# Mutating a nanobody against a thioredoxin-like protein

The target was a thioredoxin-like fold domain-containing protein from Ignavibacteria.

Target sequence: MNIILLITNHCNACARAREQLKDIQSNNPEINADIRHINSFEDKRIFITPAWIVNGELFAYGDIDRDKLISKTKLRKNAVH

Starting nanobody, numbered sequentially rather than by an antibody scheme: QVQLVESGGGLVQAGGSLKVSCAASGRISSSYIMAWFRQAPGKEREFVSGINRGGGTDYADSVKGRFTISRDNTKNTVSLQMDSLKPEDTAVYYCAAIDRDQVSLDELYNADYWGQGTQVTVSS

The two are predicted to dock like this:
Amino acid sequence: MNIILLITNHCNACARAREQLKDIQSNNPEINADIRHINSFEDKRIFITPAWIVNGELFAYGDIDRDKLISKTKLRKNAVH
Amino acid sequence: QVQLVESGGGLVQAGGSLKVSCAASGRISSSYIMAWFRQAPGKEREFVSGINRGGGTDYADSVKGRFTISRDNTKNTVSLQMDSLKPEDTAVYYCAAIDRDQVSLDELYNADYWGQGTQVTVSS
């Protein structure tokens, strides 16, 4: 699985999304992830940050819905405490 | 200046449909991002949907698959088709315009121009 997280500078929502990505990778170390500034992204129809690009497709903006991501991508869910 | 005027709000039963529209006047360039926000009583304003000049669209997860944003750059209008309406969709819906082609979510909440809002009420 490949995740591209698109960001802009001085973005509180982007800072939260970075933490969410870190947590997801902790529990799914097989994920390849890249964090890029949105100006570098080729698809200009994507215009709101943070944007989650999952396997080349826009999945969501803002905070990630982990249950939706897991169900669509068959990732293993965290062990629930 | 730029003025945004919403229309099309009203009362509808749950499961029903409604279309709200926003007309822009003044010097809105074709590069503006247009967006819909909503605010229910006692809640903070929240993003619903946005559209850029190129037809790129985004939706809040709570409305994805039920709402469709569209834009007519010839008439400087943006519309939000709302299907499968739920009581939780009850709010004042605000049109917003942002004089940029890309924004952070934080910047989106501080849009350059806002309409006065239109009430949408979904009865159970």
């Amino acid at each position: 699985m490949n995740i591209i997280l698109l960001i802009t500078n001085h973005c509180n929502a982007c800072a939260r999304a970075r933490e969410q990505l870190k947590d997801i990778q902790s529990n799914n170390p097989e994920i390849n992830a890249d964090i890029r500034h949105i100006n570098s992204f080729e698809d200009k129809r994507i215009f709101i940050t943070p944007a989650w690009i999952v396997n080349g497709e826009l999945f969501a903006y803002g905070d990630i819905d982990r249950d939706k991501l897991i169900s669509k991508t068959k990732l293993r869910k965290n062990a629930v405490h | 200046q730029v003025q945004l005027v919403e229309s099309g709000g009203g009362l509808v039963q749950a499961g029903g449909s409604l279309k709200v529209s926003c007309a822009a006047s003044g010097r809105i360039s074709s590069s503006y991002i247009m967006a819909w926000f909503r605010q229910a009583p006692g809640k903070e304003r929240e993003f619903v949907s946005g559209i850029n000049r190129g037809g790129g669209t985004d939706y809040a997860d709570s409305v994805k698959g039920r709402f469709t944003i569209s834009r007519d750059n010839t008439k400087n209008t943006v519309s939000l088709q709302m299907d499968s309406l739920k009581p939780e969709d009850t709010a004042v819906y605000y049109c917003a315009a942002i004089d940029r082609d890309q924004v952070s979510l934080d910047e989106l909440y501080n849009a350059d121009y806002w309409g006065q809002g239109t009430q949408v009420t979904v009865s159970s």

All structures and binding effects were computed, not measured, and may be mistaken.

## Trial 1: S104Q

Binder residue S104, in CDR3, lay against target C11 and was changed to glutamine. The calculation favored the mutation, and this design became the reference for further changes. Q104 kept the C11 contact and hydrogen-bonded to target T8 and the backbone of N9. Its longer reach into this polar loop probably outweighed the loss of a hydrogen bond from binder D106 to the backbone of target N12.

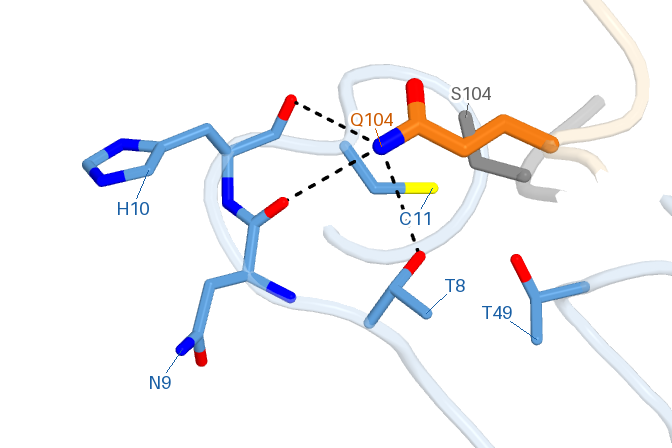
S104Q beside target T8, N9, H10 and C11, with the old side chain gray, the new one orange and target residues blue. Only one of the repeated predictions is pictured each time, with dashes for its possible hydrogen bonds; the text goes by what most predictions agree on, which may be fewer bonds.

## Trial 2: D58Y

In CDR2, D58 touched target I48 and Y61 and was replaced by tyrosine. The modelled interaction got stronger, so Y58 joined the reference. The ring met the same residues, and presumably suited their largely nonpolar surface better than a charged carboxylate.

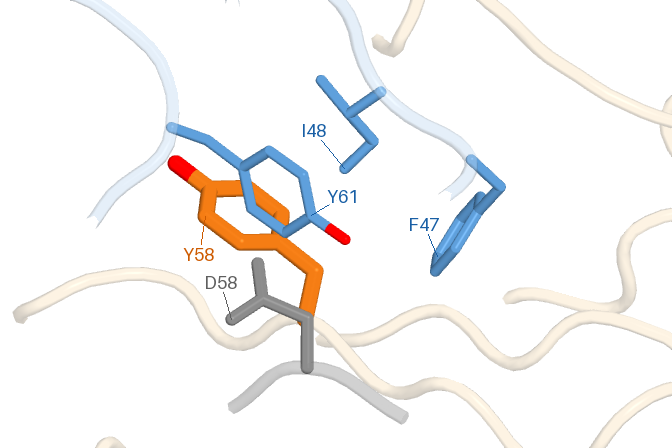
D58Y with target F47, I48 and Y61.

## Trial 3: G56F

Phenylalanine replaced CDR2 residue G56, which only grazed target R45 and F47. The predicted effect was strongly negative. F56 rested against R45, but binder N52 and Q104 lost their hydrogen bonds to the target backbone at K44 and H10, respectively. Making room for a side chain may have displaced the loop.

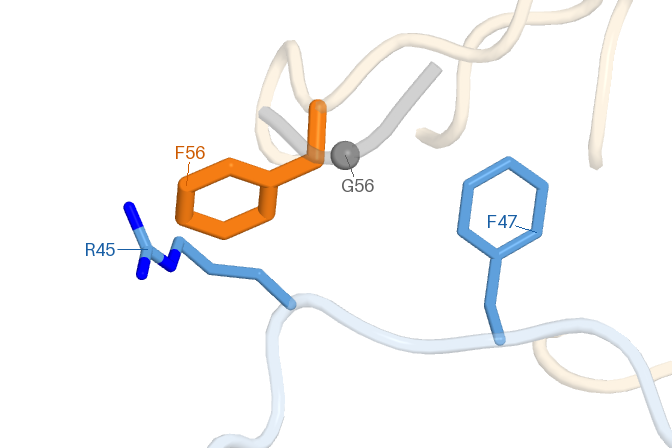
G56F with target R45 and F47.

## Trial 4: G56E

The same glycine, at the edge of target R45 and F47, was next changed to glutamate. This mutation was heavily disfavored by the calculation. E56 contacted both residues and formed a salt bridge with R45, yet the bond from binder N52 to target K44 disappeared again. A complementary charge apparently could not replace glycine's small size or backbone freedom.

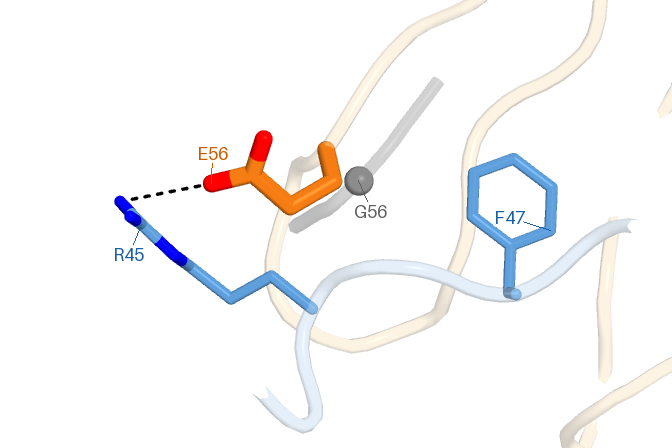
G56E near target R45 and F47.

## Trial 5: Q102Y

Q102 in CDR3, which hydrogen-bonded to target N39 and touched F47, became tyrosine. The predicted effect was about neutral, and the reference kept glutamine. Y102 preserved both interactions while also lying against target T8, H37 and I38. The contacts did not explain why this wider footprint brought no gain.

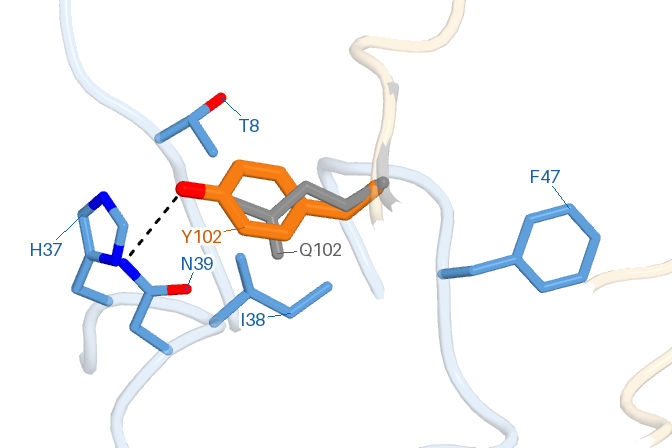
Q102Y among target T8, H37, I38, N39 and F47.

## Trial 6: G54Y

Tyrosine was introduced at G54, a CDR2 residue in faint contact with target R45. The modelled interaction hardly changed, and the mutation was not kept. Y54 leaned on target K44 and R45, whose flexible, charged side chains may have offered the ring little shelter from water.

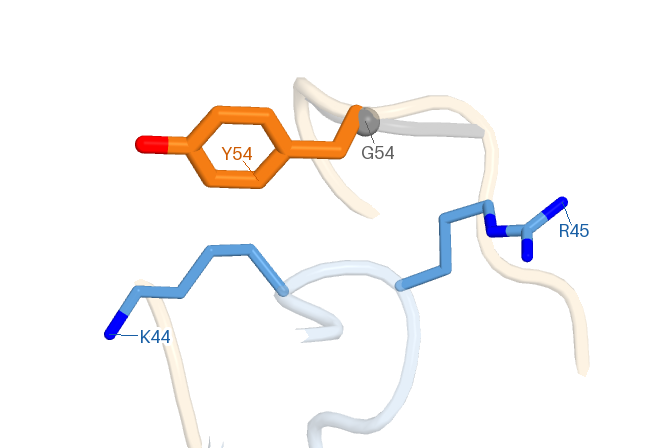
G54Y beside target K44 and R45.

## Trial 7: T57M

T57 in CDR2 brushed target F47 and Y61 and was exchanged for methionine. The calculation showed no clear preference, so threonine stayed. M57 made only marginal contact with F47, suggesting that this side chain contributed little to the interface.

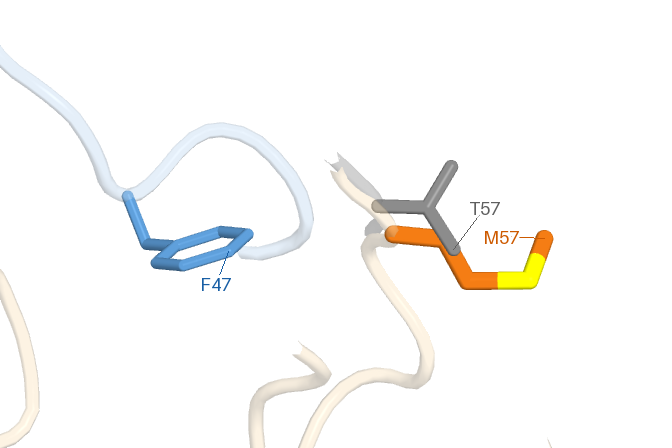
T57M near target F47.

## Trial 8: L105N

Asparagine replaced L105 in CDR3, whose side chain met target I48 and whose backbone hydrogen-bonded to that of T49. The mutation was expected to hurt badly. The variant could not be placed reliably on the target, leaving its contacts unknown. A polar amide was probably a poor substitute for leucine beside the hydrophobic I48.

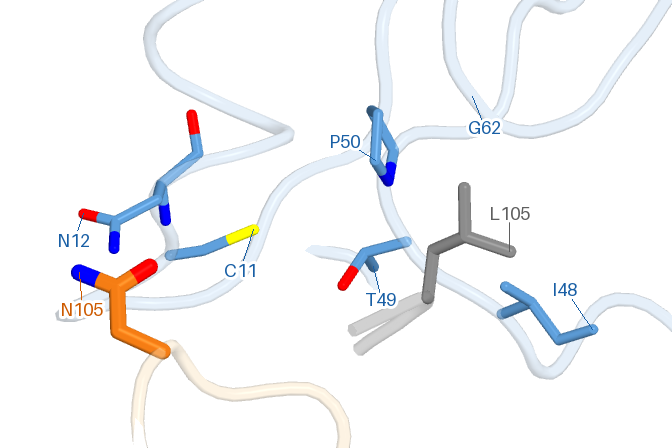
L105N laid onto the earlier design's pose, near target I48, T49 and P50.

## Trial 9: Y58R

Binder Y58, lying against target I48 and Y61, was changed to arginine. The modelled interaction became much weaker. R58 reached the same partners, so the difference probably lay in the quality of contact: a flexible, charged chain had replaced a flat ring on a nonpolar patch.

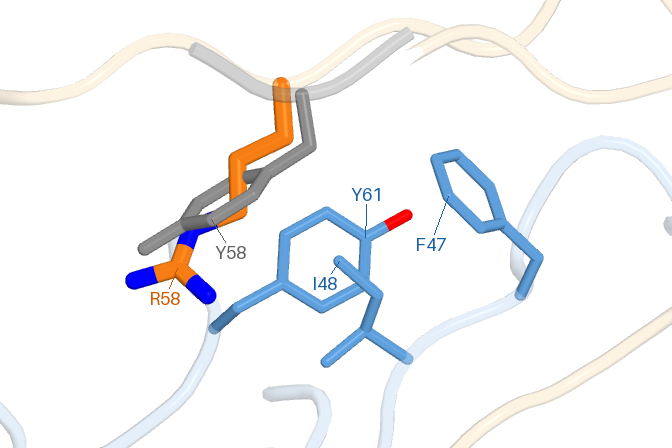
Y58R with target F47, I48 and Y61.

## Trial 10: G50R

G50 in CDR2, only just in contact with target F47, was mutated to arginine. The calculation strongly disfavored the change. No dependable model of the complex emerged, but a long, charged side chain may have had no room beside the target's phenyl ring.

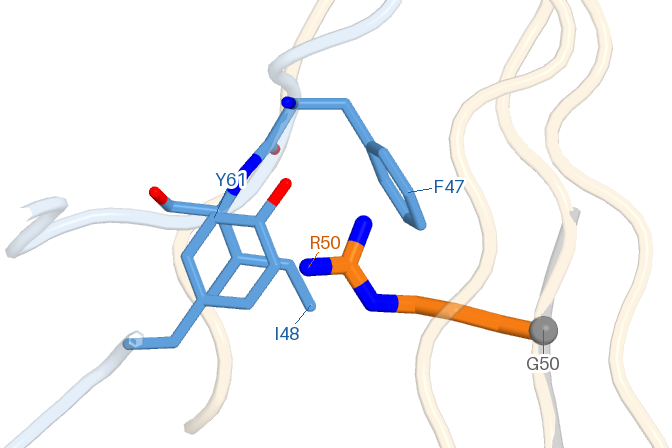
G50R laid onto the earlier design's pose, near target F47, I48 and Y61.

## Trial 11: V103F

V103 in CDR3 formed backbone-to-backbone hydrogen bonds with target F47 and T49, and was replaced by phenylalanine. A large negative effect was predicted. Those bonds survived, although binder Q104 lost its bond to the backbone of target H10. The bulkier ring may have disturbed its neighbor, though the contacts hardly accounted for so large an effect.

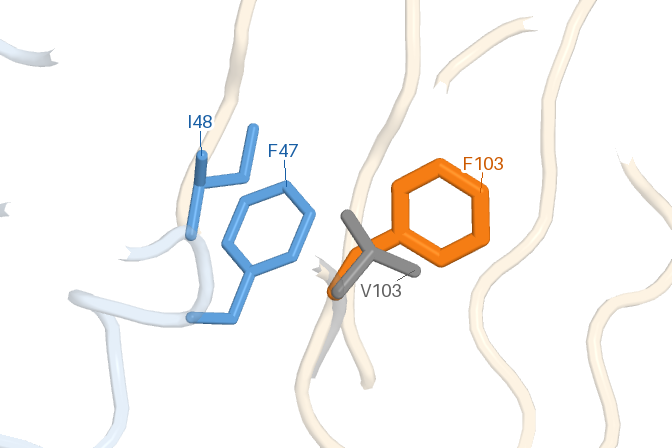
V103F beside target F47 and I48.

## Trial 12: L105Y

Binder L105, touching target I48 and paired through its backbone with T49, was changed to tyrosine. This mutation was expected to help and entered the reference. Y105 retained both interactions and extended to target Y61 and G62. Unlike asparagine, the ring presumably preserved leucine's hydrophobic contact while covering more surface.

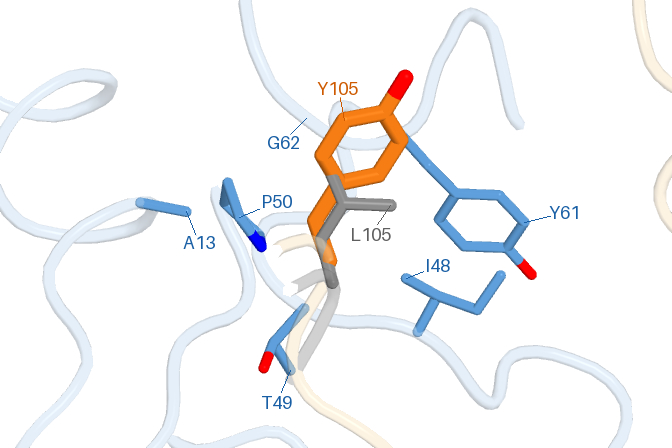
L105Y with target I48, T49, Y61 and G62.

## Trial 13: Y58V

Valine replaced binder Y58, which in the new reference touched target F47, I48 and Y61. The modelled interaction got weaker. V58 still met those residues, and a salt bridge appeared between binder D61 and target K68. Hydrophobic character alone seemed insufficient, perhaps because valine covered the patch less fully than tyrosine.

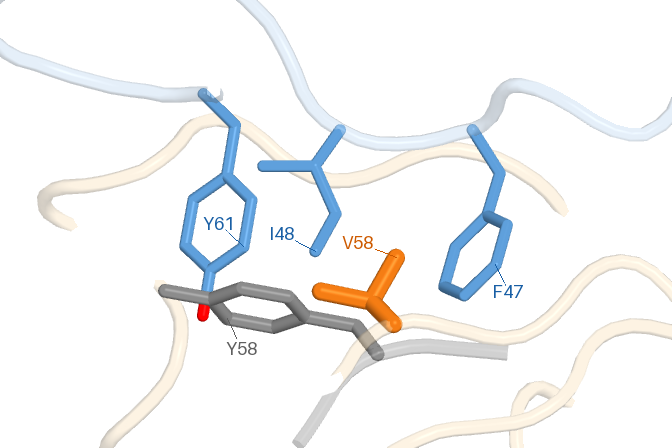
Y58V against target F47, I48 and Y61.

## Trial 14: N52D

N52 in CDR2, which hydrogen-bonded to the backbone of target K44 and touched F47, became aspartate. The predicted effect was sharply negative. D52 stayed against F47 but lost the hydrogen bond, and binder L108 lost contact with target I48. Asparagine can donate a hydrogen bond to a backbone carbonyl, whereas charged aspartate cannot, a likely reason that the similar shape was not enough.

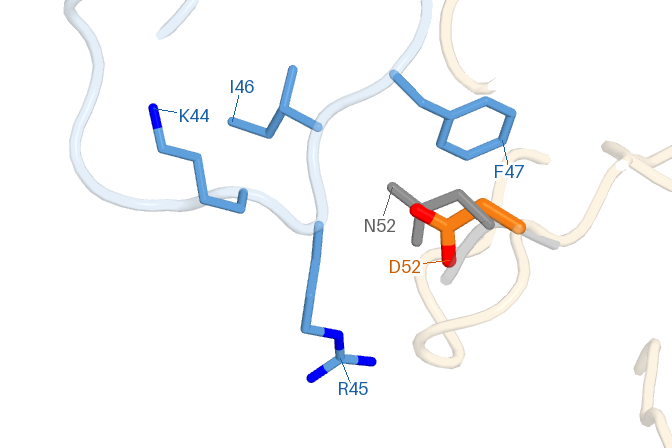
N52D with target K44, R45, I46 and F47.

## Trial 15: G56I

Isoleucine was tried at binder G56, still in light contact with target R45 and F47. It was expected to hurt considerably. I56 contacted both, and binder D61 gained a salt bridge with target K68, but binder N52 again lost its bond to target K44. Aromatic, acidic and aliphatic replacements had all cost that bond, suggesting that the loop's geometry depended on glycine.

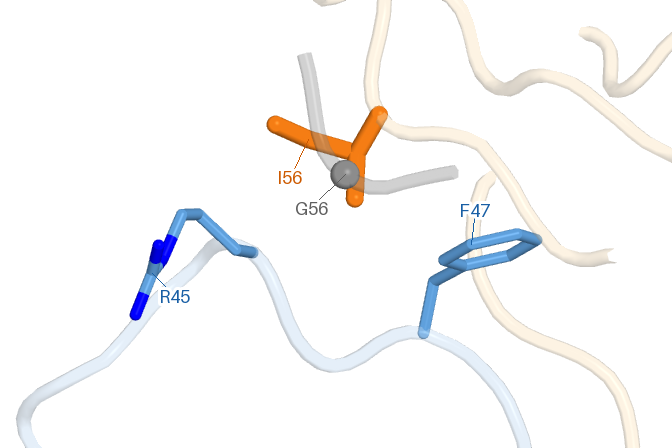
G56I beside target R45 and F47.

## Trial 16: Q104S

Binder Q104 touched target C11 and hydrogen-bonded to T8 and the backbone of N9 and H10. It was changed back to serine. The reversal was disfavored by the calculation, and glutamine stayed. S104 kept only the C11 contact, supporting the inference that glutamine's value lay in its hydrogen bonds.

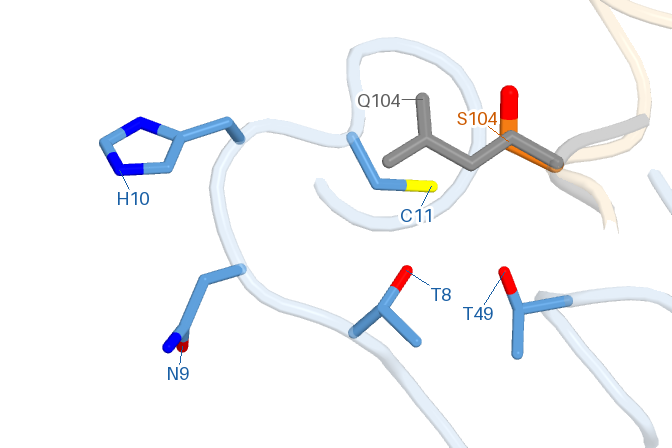
Q104S with target T8, N9, H10 and C11.

## S104Q, D58Y and L105Y together

The best design carried S104Q, D58Y and L105Y. The calculation favored it greatly over the starting nanobody, and its interface was predicted with confidence.

Final sequence: QVQLVESGGGLVQAGGSLKVSCAASGRISSSYIMAWFRQAPGKEREFVSGINRGGGTYYADSVKGRFTISRDNTKNTVSLQMDSLKPEDTAVYYCAAIDRDQVQYDELYNADYWGQGTQVTVSS

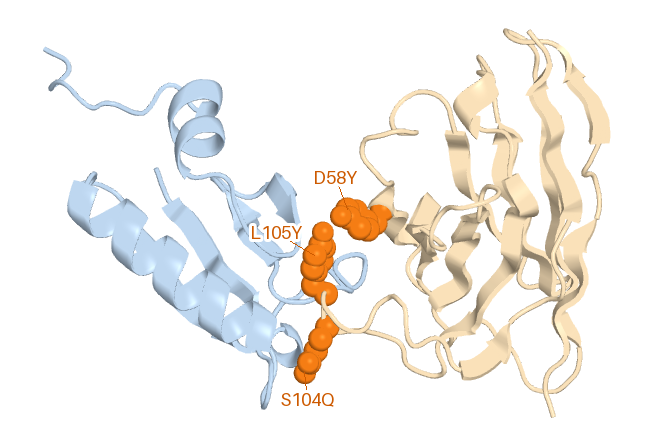
The final complex, with the target pale blue, the binder pale orange and the side chains introduced by D58Y, S104Q and L105Y as orange spheres.

The predictions favored a binder built around target F47, I48 and T49, with the backbone of binder residues 103 and 105 hydrogen-bonded to that segment. Tyrosine was preferred at binder positions 58 and 105, over target I48 and Y61. Amides suited the polar sites, with binder Q104 reaching target T8 through H10 and binder N52 holding the backbone of target K44. In the final model, binder I33 and Q102 also flanked target F47, binder L108 met target I48, and binder D106 formed a salt bridge with target R16.

Within the binder, the predictions argued against replacing G56, and against arginine at 50, aspartate at 52, charged or small residues at 58, phenylalanine at 103 and a small polar residue at 105. Larger side chains at 54, 57 and 102 offered no predicted advantage. Added contact was favored where its chemistry matched the target surface and the hydrogen bonds of binder residues 52, 103 and 105 stayed intact.